Tuning an antibody Fv against yeast YLR179C

A phenylalanine near the C-terminus of YLR179C, an uncharacterized protein from Saccharomyces cerevisiae, is the landmark of this site: both chains of the starting antibody Fv close around it. Every structure and change in binding described here is a computed prediction, not a measurement.

Target sequence: MSSAIVAKLNKEDIIKDTVKDLAFEILGELSVSYVDSDDIKLGNPMPMEATQAAPTIKFTPFDKSQLSAEDKLALLMTDPDAPSRTEHKWSEVCHYIITDIPVEYGPGGDIAISGKGVVRNNYIGPGPPKNSGYHRYVFFLCKQPKGADSSTFTKVENIISWGYGTPGAGAYDYIKENNLQLVGANYYMVENTTVDFNYDM

Starting design: VH: QVQLVQSGAEVKKPGSSVKVSCKASGYTFTSYYMHWVRQAPGQGLEWIGAINPNSGNTAYNQKFKGRATITADKSTSTAYMELSSLRSEDTAVYYCAKDFWGYDEGFDYWGQGTLVTVSS VL: QIQLTQSPSSLSASVGDRVTITCSASSSVRYMYWYQQKPGKAPKAWIYYASNRASGVPSRFSGSGSGTDYTLTISSLQPEDFATYYCQQYHRYPLTFGGGTKVEIK

Predicted structure:
């Protein structure tokens, strides 16, 4: 199961573009679902309108022994394709950060990610520019360092390049700087096909 | 660097029209809406309308529908706002502003403003 | 249309004071945007998506809120913060702004 996830991420350049040289091991399935939509299935296209409210996020480990009750998890969401897949001057865009998520299993053997922990950066739904093609919206679940004081984690004060000031900076830099361990990933794709000025929500 | 450079100040008589330009640079002009906002002296901000520069589709605040015409020229990356049947109440600074992203986003860049004075 | 009511319309405060500006929407909006405008200048993007500072905005500024009630807070007012602050909604057309809050230094 983990090898199939890694193979898909590799084939779609998620690893090349966002994970880079981070050591990682996928320890489970990261489930992302939106109201009135199918669950995310590693790179499926999603209607932009369906992704505007924060999703339900859960993690199902392949082996519960890989996580302890003392572990804390962090969720990251990033767009490496800003303003487009071929132009990166605003990449990466930070869309969501949750830290201090407890390892607590529900009846189905999954861990609730959304609605737990401390929201560091509120969810911002996908909003790719018109005529920019599909953007990848990537979710990373990470294990925090044992005993880490998350108040010392990098503060992301600007979503453009995660506030690092260097085009292309983002989730990789955050994971590396804060000694996070990548343990889960999922992604979907959105392009902007909305009707002009018909936004009436 | 994103820039929005507007045309110079105008002095107009009541009943005439004004056309303000906004030249964009530093980004893909057709990928973002362009908005027009005005501010009368000592007053707040008022949205006039917007255009999708790629499609030419527009939206207007109903207050200005019938008097405001927003257009864009893709070849010069320039948006225009024309206001007709000018009245003294139309004396204001007129701004263009770029969408941040293409879906219910704020404005990330503003033009420098164009003062339009309507006096008899 | 969605009406935004800012409070207060103006305020005077001393350097170092904590300042809170509120923006109430007549119906729920997904995000609130904030702009700073100094006299004679164009507005500048200040806070987007309710809580994210624009580039170059000092860390003493913070935004919060959801639904209908949003705030902009300056934790320790500085002389350069003298300006008018506007909230804006982009949830429904026509786009609307709050009436502005003028911040003056005593």

Binder residues carry H: for the heavy chain or L: for the light chain, and target residues have no prefix. Numbering is sequential along each chain, not an antibody scheme.

That phenylalanine, Phe197, rests against H:Tyr33, CDR-H2 and L:Tyr93, while neighboring Asp196 accepts hydrogen bonds from the heavy chain. CDR-H3 places H:Trp101 in a pocket around Val93 and Pro129, and CDR-L2 covers Ile124 and Ile159. Each variant is built on the running best and compared with it, beginning with this design.

1. H:Y103W is predicted to leave the stability of the complex about the same. In CDR-H3, the tyrosine lies against Met48, Gln52, Thr194 and Tyr199. Tryptophan gives up Tyr199 but adds a hydrogen bond to Gln52, plausibly an even trade. Tyrosine stays.

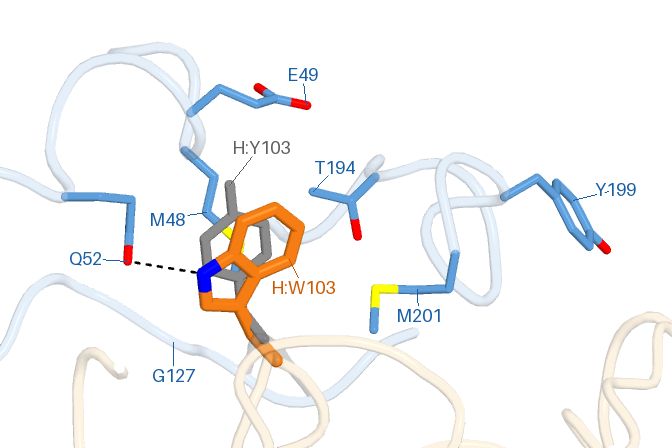
H:Y103W near Met48, Gln52, Thr194 and Tyr199, with the old side chain gray, the new one orange and target residues blue. Throughout, dashed lines are the polar contacts of just the one model drawn; the text goes by what most predictions agree on, which may be fewer bonds.

2. L:Y49M makes no appreciable difference to predicted stability. This CDR-L2 tyrosine spans Ile124 and Ile159, whereas methionine reaches only Ile124. Elsewhere, CDR-H1 loses backbone hydrogen bonds while H:Ala59 and H:Tyr60 pick up Tyr199, which may compensate. The mutation is not kept.

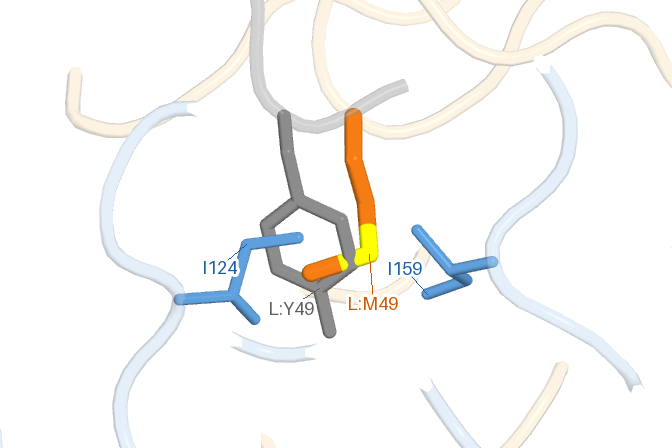
L:Y49M beside Ile124 and Ile159.

3. L:R53L is predicted to stabilize the complex. Leucine preserves this CDR-L2 position's backbone hydrogen bond and packing with Glu157, but gives up arginine's salt bridge. The contacts do not explain the gain, although a salt bridge can fail to repay the cost of desolvating and ordering a long charged side chain. This variant becomes the running best.

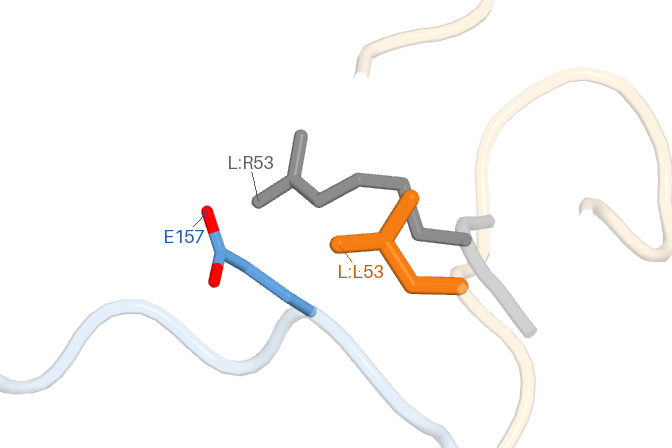
L:R53L next to Glu157.

4. Together, H:T58M and H:G102M are predicted to destabilize the complex severely. Position H:58 in CDR-H2 only grazes the target with either side chain. In CDR-H3, glycine's backbone hydrogen bond with Gly127 gives way to methionine pressing against His95 and Gly127, and CDR-H1 loses bonds to Lys130 and Asn131. Crowding at H:102 is the likelier cause, though neither mutation is tested alone. Both are discarded.

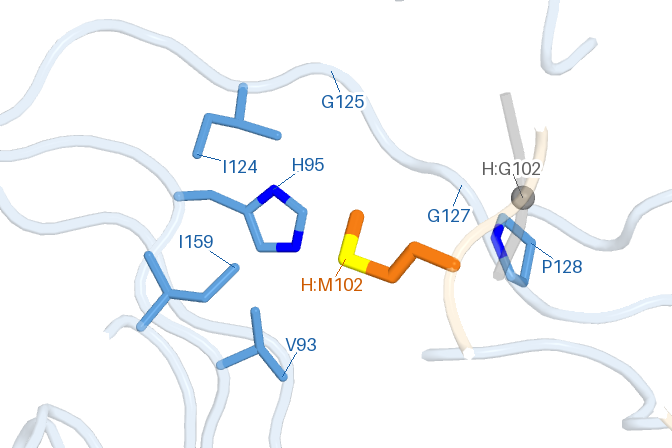
H:G102M among Val93, His95, Ile124 and Gly127.

5. H:E105H with L:Y49W is predicted to destabilize the complex. In CDR-H3, histidine touches Gly127 and bonds to its backbone, where glutamate has no lasting contact. Tryptophan covers the same isoleucines as L:Tyr49. However, the binder shifts on the target and CDR-H1 trades backbone hydrogen bonds for side-chain ones, perhaps to accommodate the new rings. The running best stands.

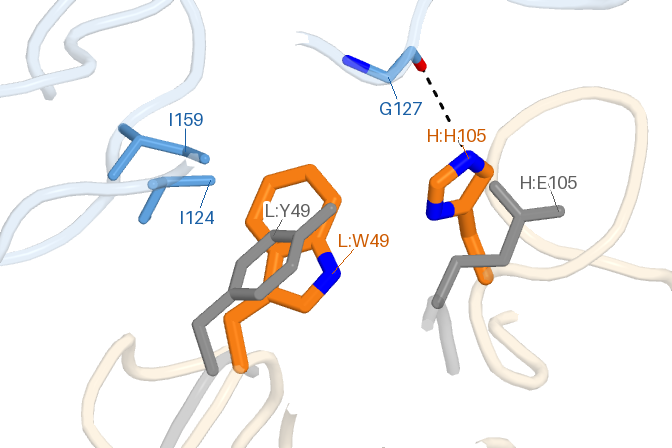
L:Y49W and H:E105H with Ile124, Gly127 and Ile159.

6. Combining H:W101Y with the reversion L:L53R is predicted to destabilize the complex. Tyrosine gains a hydrogen bond to Asp79 but loses tryptophan's contacts with Trp90 and Ile160, while arginine regains its salt bridge to Glu157. Since variant 3 favors leucine, the reversion could account for the loss, leaving the tyrosine's effect unclear. Neither is kept.

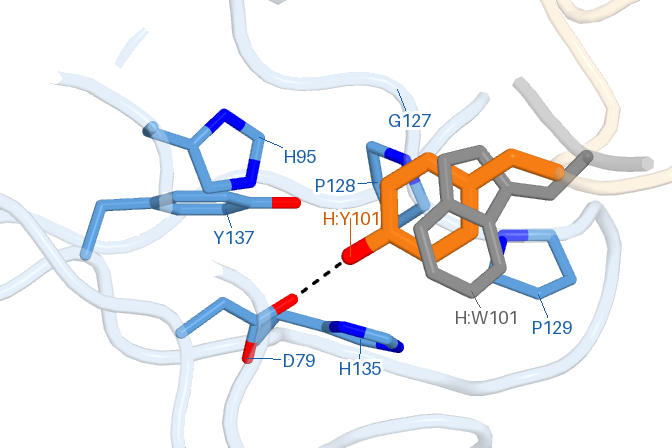
H:W101Y among Asp79, His95, Pro129 and Tyr137.

7. With H:W101Y and H:Y103K, predicted stability hardly moves. H:Tyr101 bonds to Asp79 and Tyr137 and lies along Gly127, Pro128 and Pro129, giving up Ala82, Trp90 and Ile160. Lysine retains the Met48, Gln52 and Tyr199 contacts and adds Thr194 and Met201, probably using its long aliphatic stem. Lost packing by H:Tyr32 and H:Phe100 may help offset the gains. The running best is unchanged.

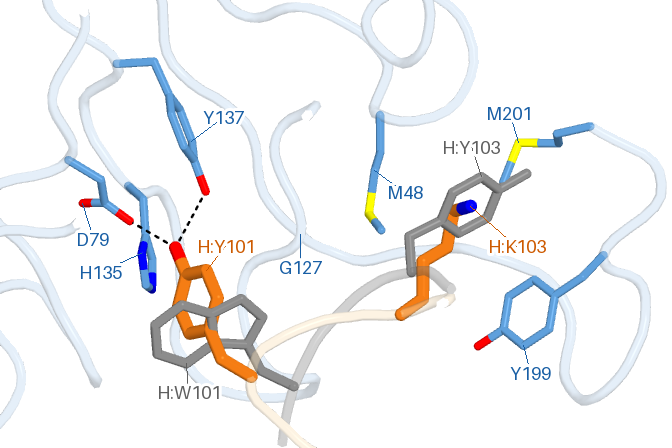
H:W101Y and H:Y103K with Met48, Asp79, Tyr137 and Tyr199.

8. Pairing H:W101Y with H:E105H is predicted to stabilize the complex. Tyrosine again exchanges some of tryptophan's hydrophobic contacts for the Asp79 hydrogen bond and packing along Gly127 to Pro129. Its hydroxyl plausibly suits a carboxylate in an otherwise greasy pocket. Neither residue at H:105 holds a steady contact here, but histidine removes a negative charge and could act indirectly, so credit belongs to the pair. Both enter the running best.

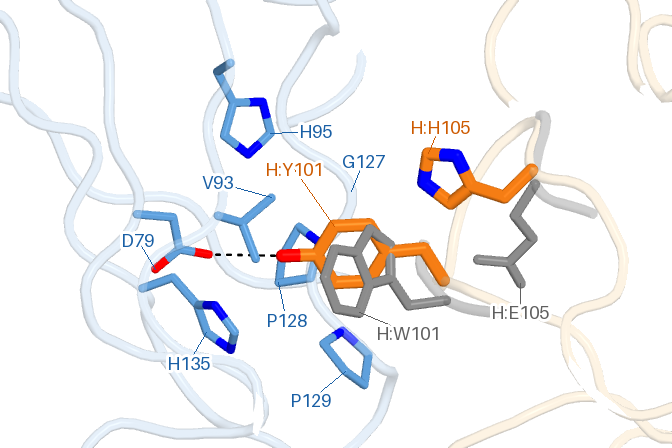
H:W101Y and H:E105H near Asp79, Val93, Gly127 and Pro129.

9. H:N54D, H:Y101W and L:L53R together are predicted to be roughly neutral. In CDR-H2, aspartate turns a glancing contact with Asn131 into a hydrogen bond. Tryptophan loses Asp79 but recovers Trp90 and Ile160, arginine restores its salt bridge, and L:Tyr48 engages Asn158 and Ile159. Gains may be masking losses, but the effects cannot be separated. None is carried forward.

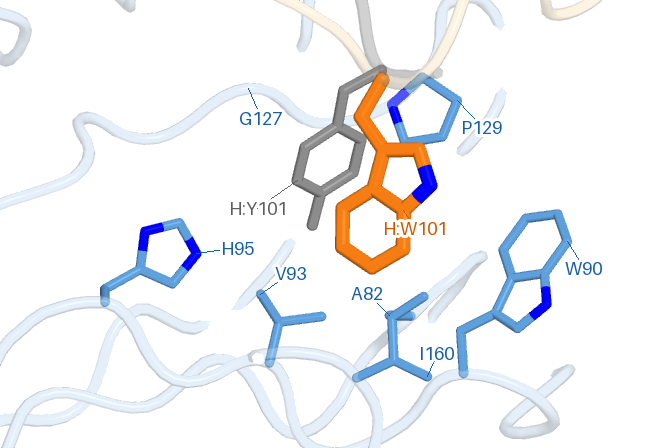
H:Y101W among Ala82, Trp90, Val93 and Ile160.

10. A variant carrying H:Y103I, L:S51Y and L:L53R is predicted neither to stabilize nor to destabilize the complex appreciably. Isoleucine holds Met48 and Thr194 but lets go of Gln52. In CDR-L2, where serine only brushes Asn122, tyrosine lies against Asn121 and Asn122 and bonds to the latter's backbone. Arginine again pairs with Glu157. The added surface may be offset by the other mutations, and the running best remains.

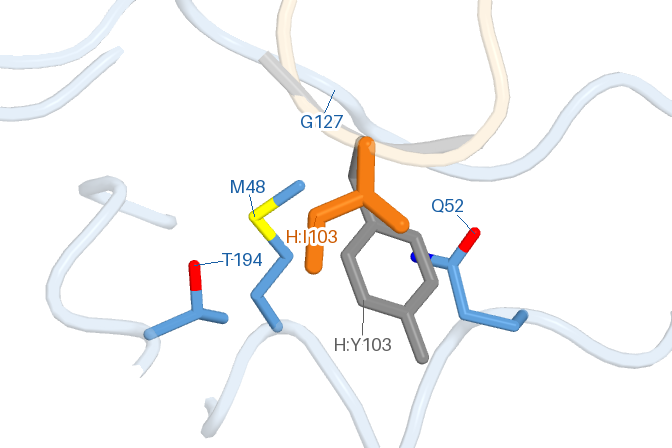
H:Y103I near Met48, Gln52 and Thr194.

11. H:N54D, H:Y103L and L:S51Y together are predicted to stabilize the complex slightly. Aspartate gains the Asn131 hydrogen bond, leucine keeps Met48 and Gln52 while losing Thr194, and tyrosine makes fuller contact with Asn122 than serine does. Small gains at the rim may add up, though no mutation can be singled out. All three join the running best.

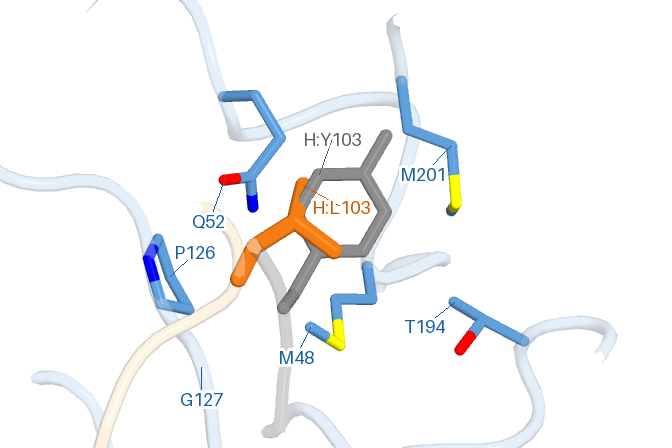
H:Y103L near Met48, Gln52, Thr194 and Met201.

12. Predicted stability is essentially unchanged by H:Y27W. This CDR-H1 tyrosine merely skims Lys89 and Trp90, and tryptophan skims only Lys89. The position seems too peripheral for a larger ring to matter, and tyrosine stays.

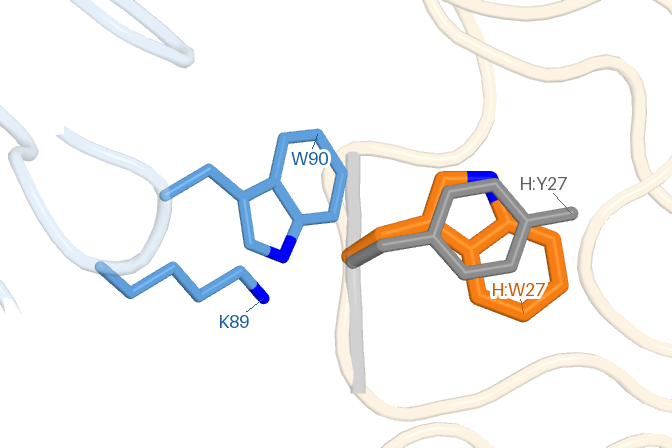
H:Y27W beside Lys89 and Trp90.

13. The combination of H:K65Q, H:H105Y and L:L53R is predicted to destabilize the complex. Framework position H:65 makes no lasting target contact either way, and arginine recovers its salt bridge. Unlike the histidine it replaces, H:Tyr105 bonds to the Gly127 backbone, while H:Gly102 loses its own bond there and H:Tyr101 loses Asp79. The new ring may displace the loop, and the reversion may also contribute. All are discarded.

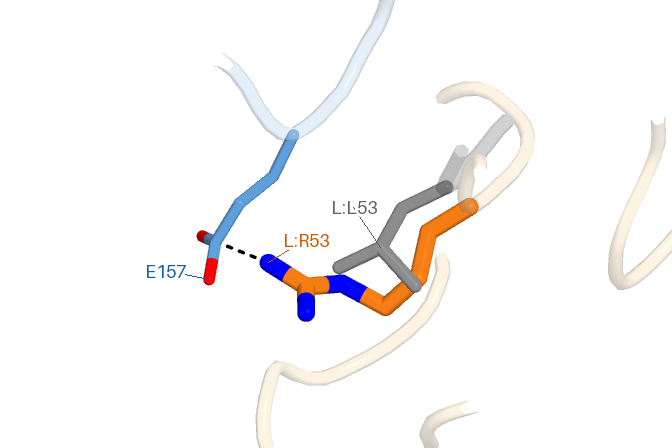
L:L53R next to Glu157.

14. H:Y33I is predicted to destabilize the complex. This CDR-H1 tyrosine lies across Lys130, Asp196 and Phe197, bonding to Asp196 and the Phe197 backbone. Isoleucine, shorter and without a hydroxyl, keeps only the packing against Phe197, and CDR-H3 contacts around Gly127 also rearrange. The position appears to need both reach and a polar tip, and tyrosine is retained.

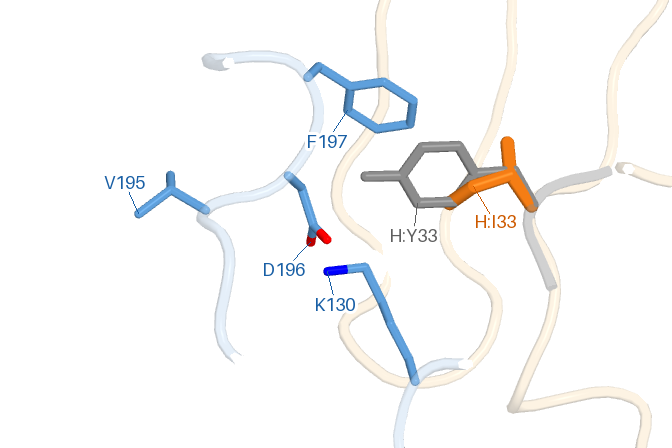
H:Y33I with Lys130, Val195, Asp196 and Phe197.

The best design overall is variant 11, which carries H:N54D, H:W101Y, H:Y103L, H:E105H, L:S51Y and L:R53L. It is predicted to form a far more stable complex than the starting design, with moderate confidence in the modelled interface.

Final design: VH: QVQLVQSGAEVKKPGSSVKVSCKASGYTFTSYYMHWVRQAPGQGLEWIGAINPDSGNTAYNQKFKGRATITADKSTSTAYMELSSLRSEDTAVYYCAKDFYGLDHGFDYWGQGTLVTVSS VL: QIQLTQSPSSLSASVGDRVTITCSASSSVRYMYWYQQKPGKAPKAWIYYAYNLASGVPSRFSGSGSGTDYTLTISSLQPEDFATYYCQQYHRYPLTFGGGTKVEIK

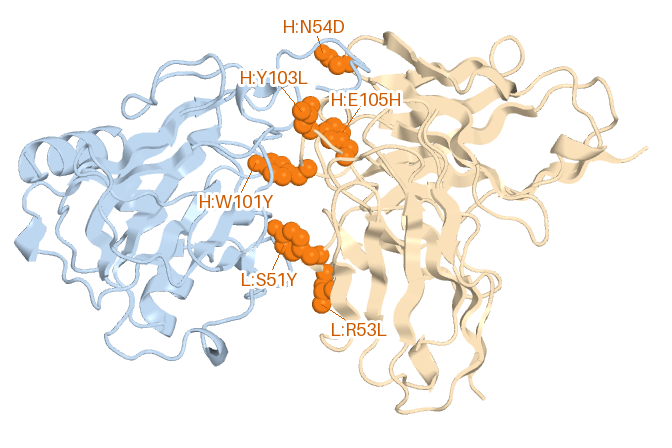
The whole final complex, with the target pale blue, the binder pale orange and side chains that differ from the start as orange spheres.

For this target, the predictions favor a binder that grips Asp196 and Phe197 while filling the pocket beside Gly127 and Pro129. The grip is best served by tyrosine at H:33, backed by the polar H:Asn52, H:Ser55 and H:Asn57, which are never varied. The pocket takes an aromatic ring at H:101. Tyrosine reaches Asp79 and is favored alongside H:His105, although tryptophan remains competitive in one combination. Next door, glycine at H:102 lets the backbone approach Gly127.

The edges look more tolerant. Position H:103 accepts varied side chains that cover Met48, and leucine there, together with H:Asp54 and L:Tyr51, brings a slight predicted gain. Tyrosine at L:49 covers Ile124 and Ile159, and leucine is preferred to arginine at L:53 despite the nearby Glu157.

The predictions argue against stripping H:33 of its ring and hydroxyl and, less certainly because the mutations come in combinations, against added bulk at H:102, H:105 or L:49. They give little reason to pursue a new contact that displaces the existing hydrogen bonds of CDR-H1 or CDR-H3.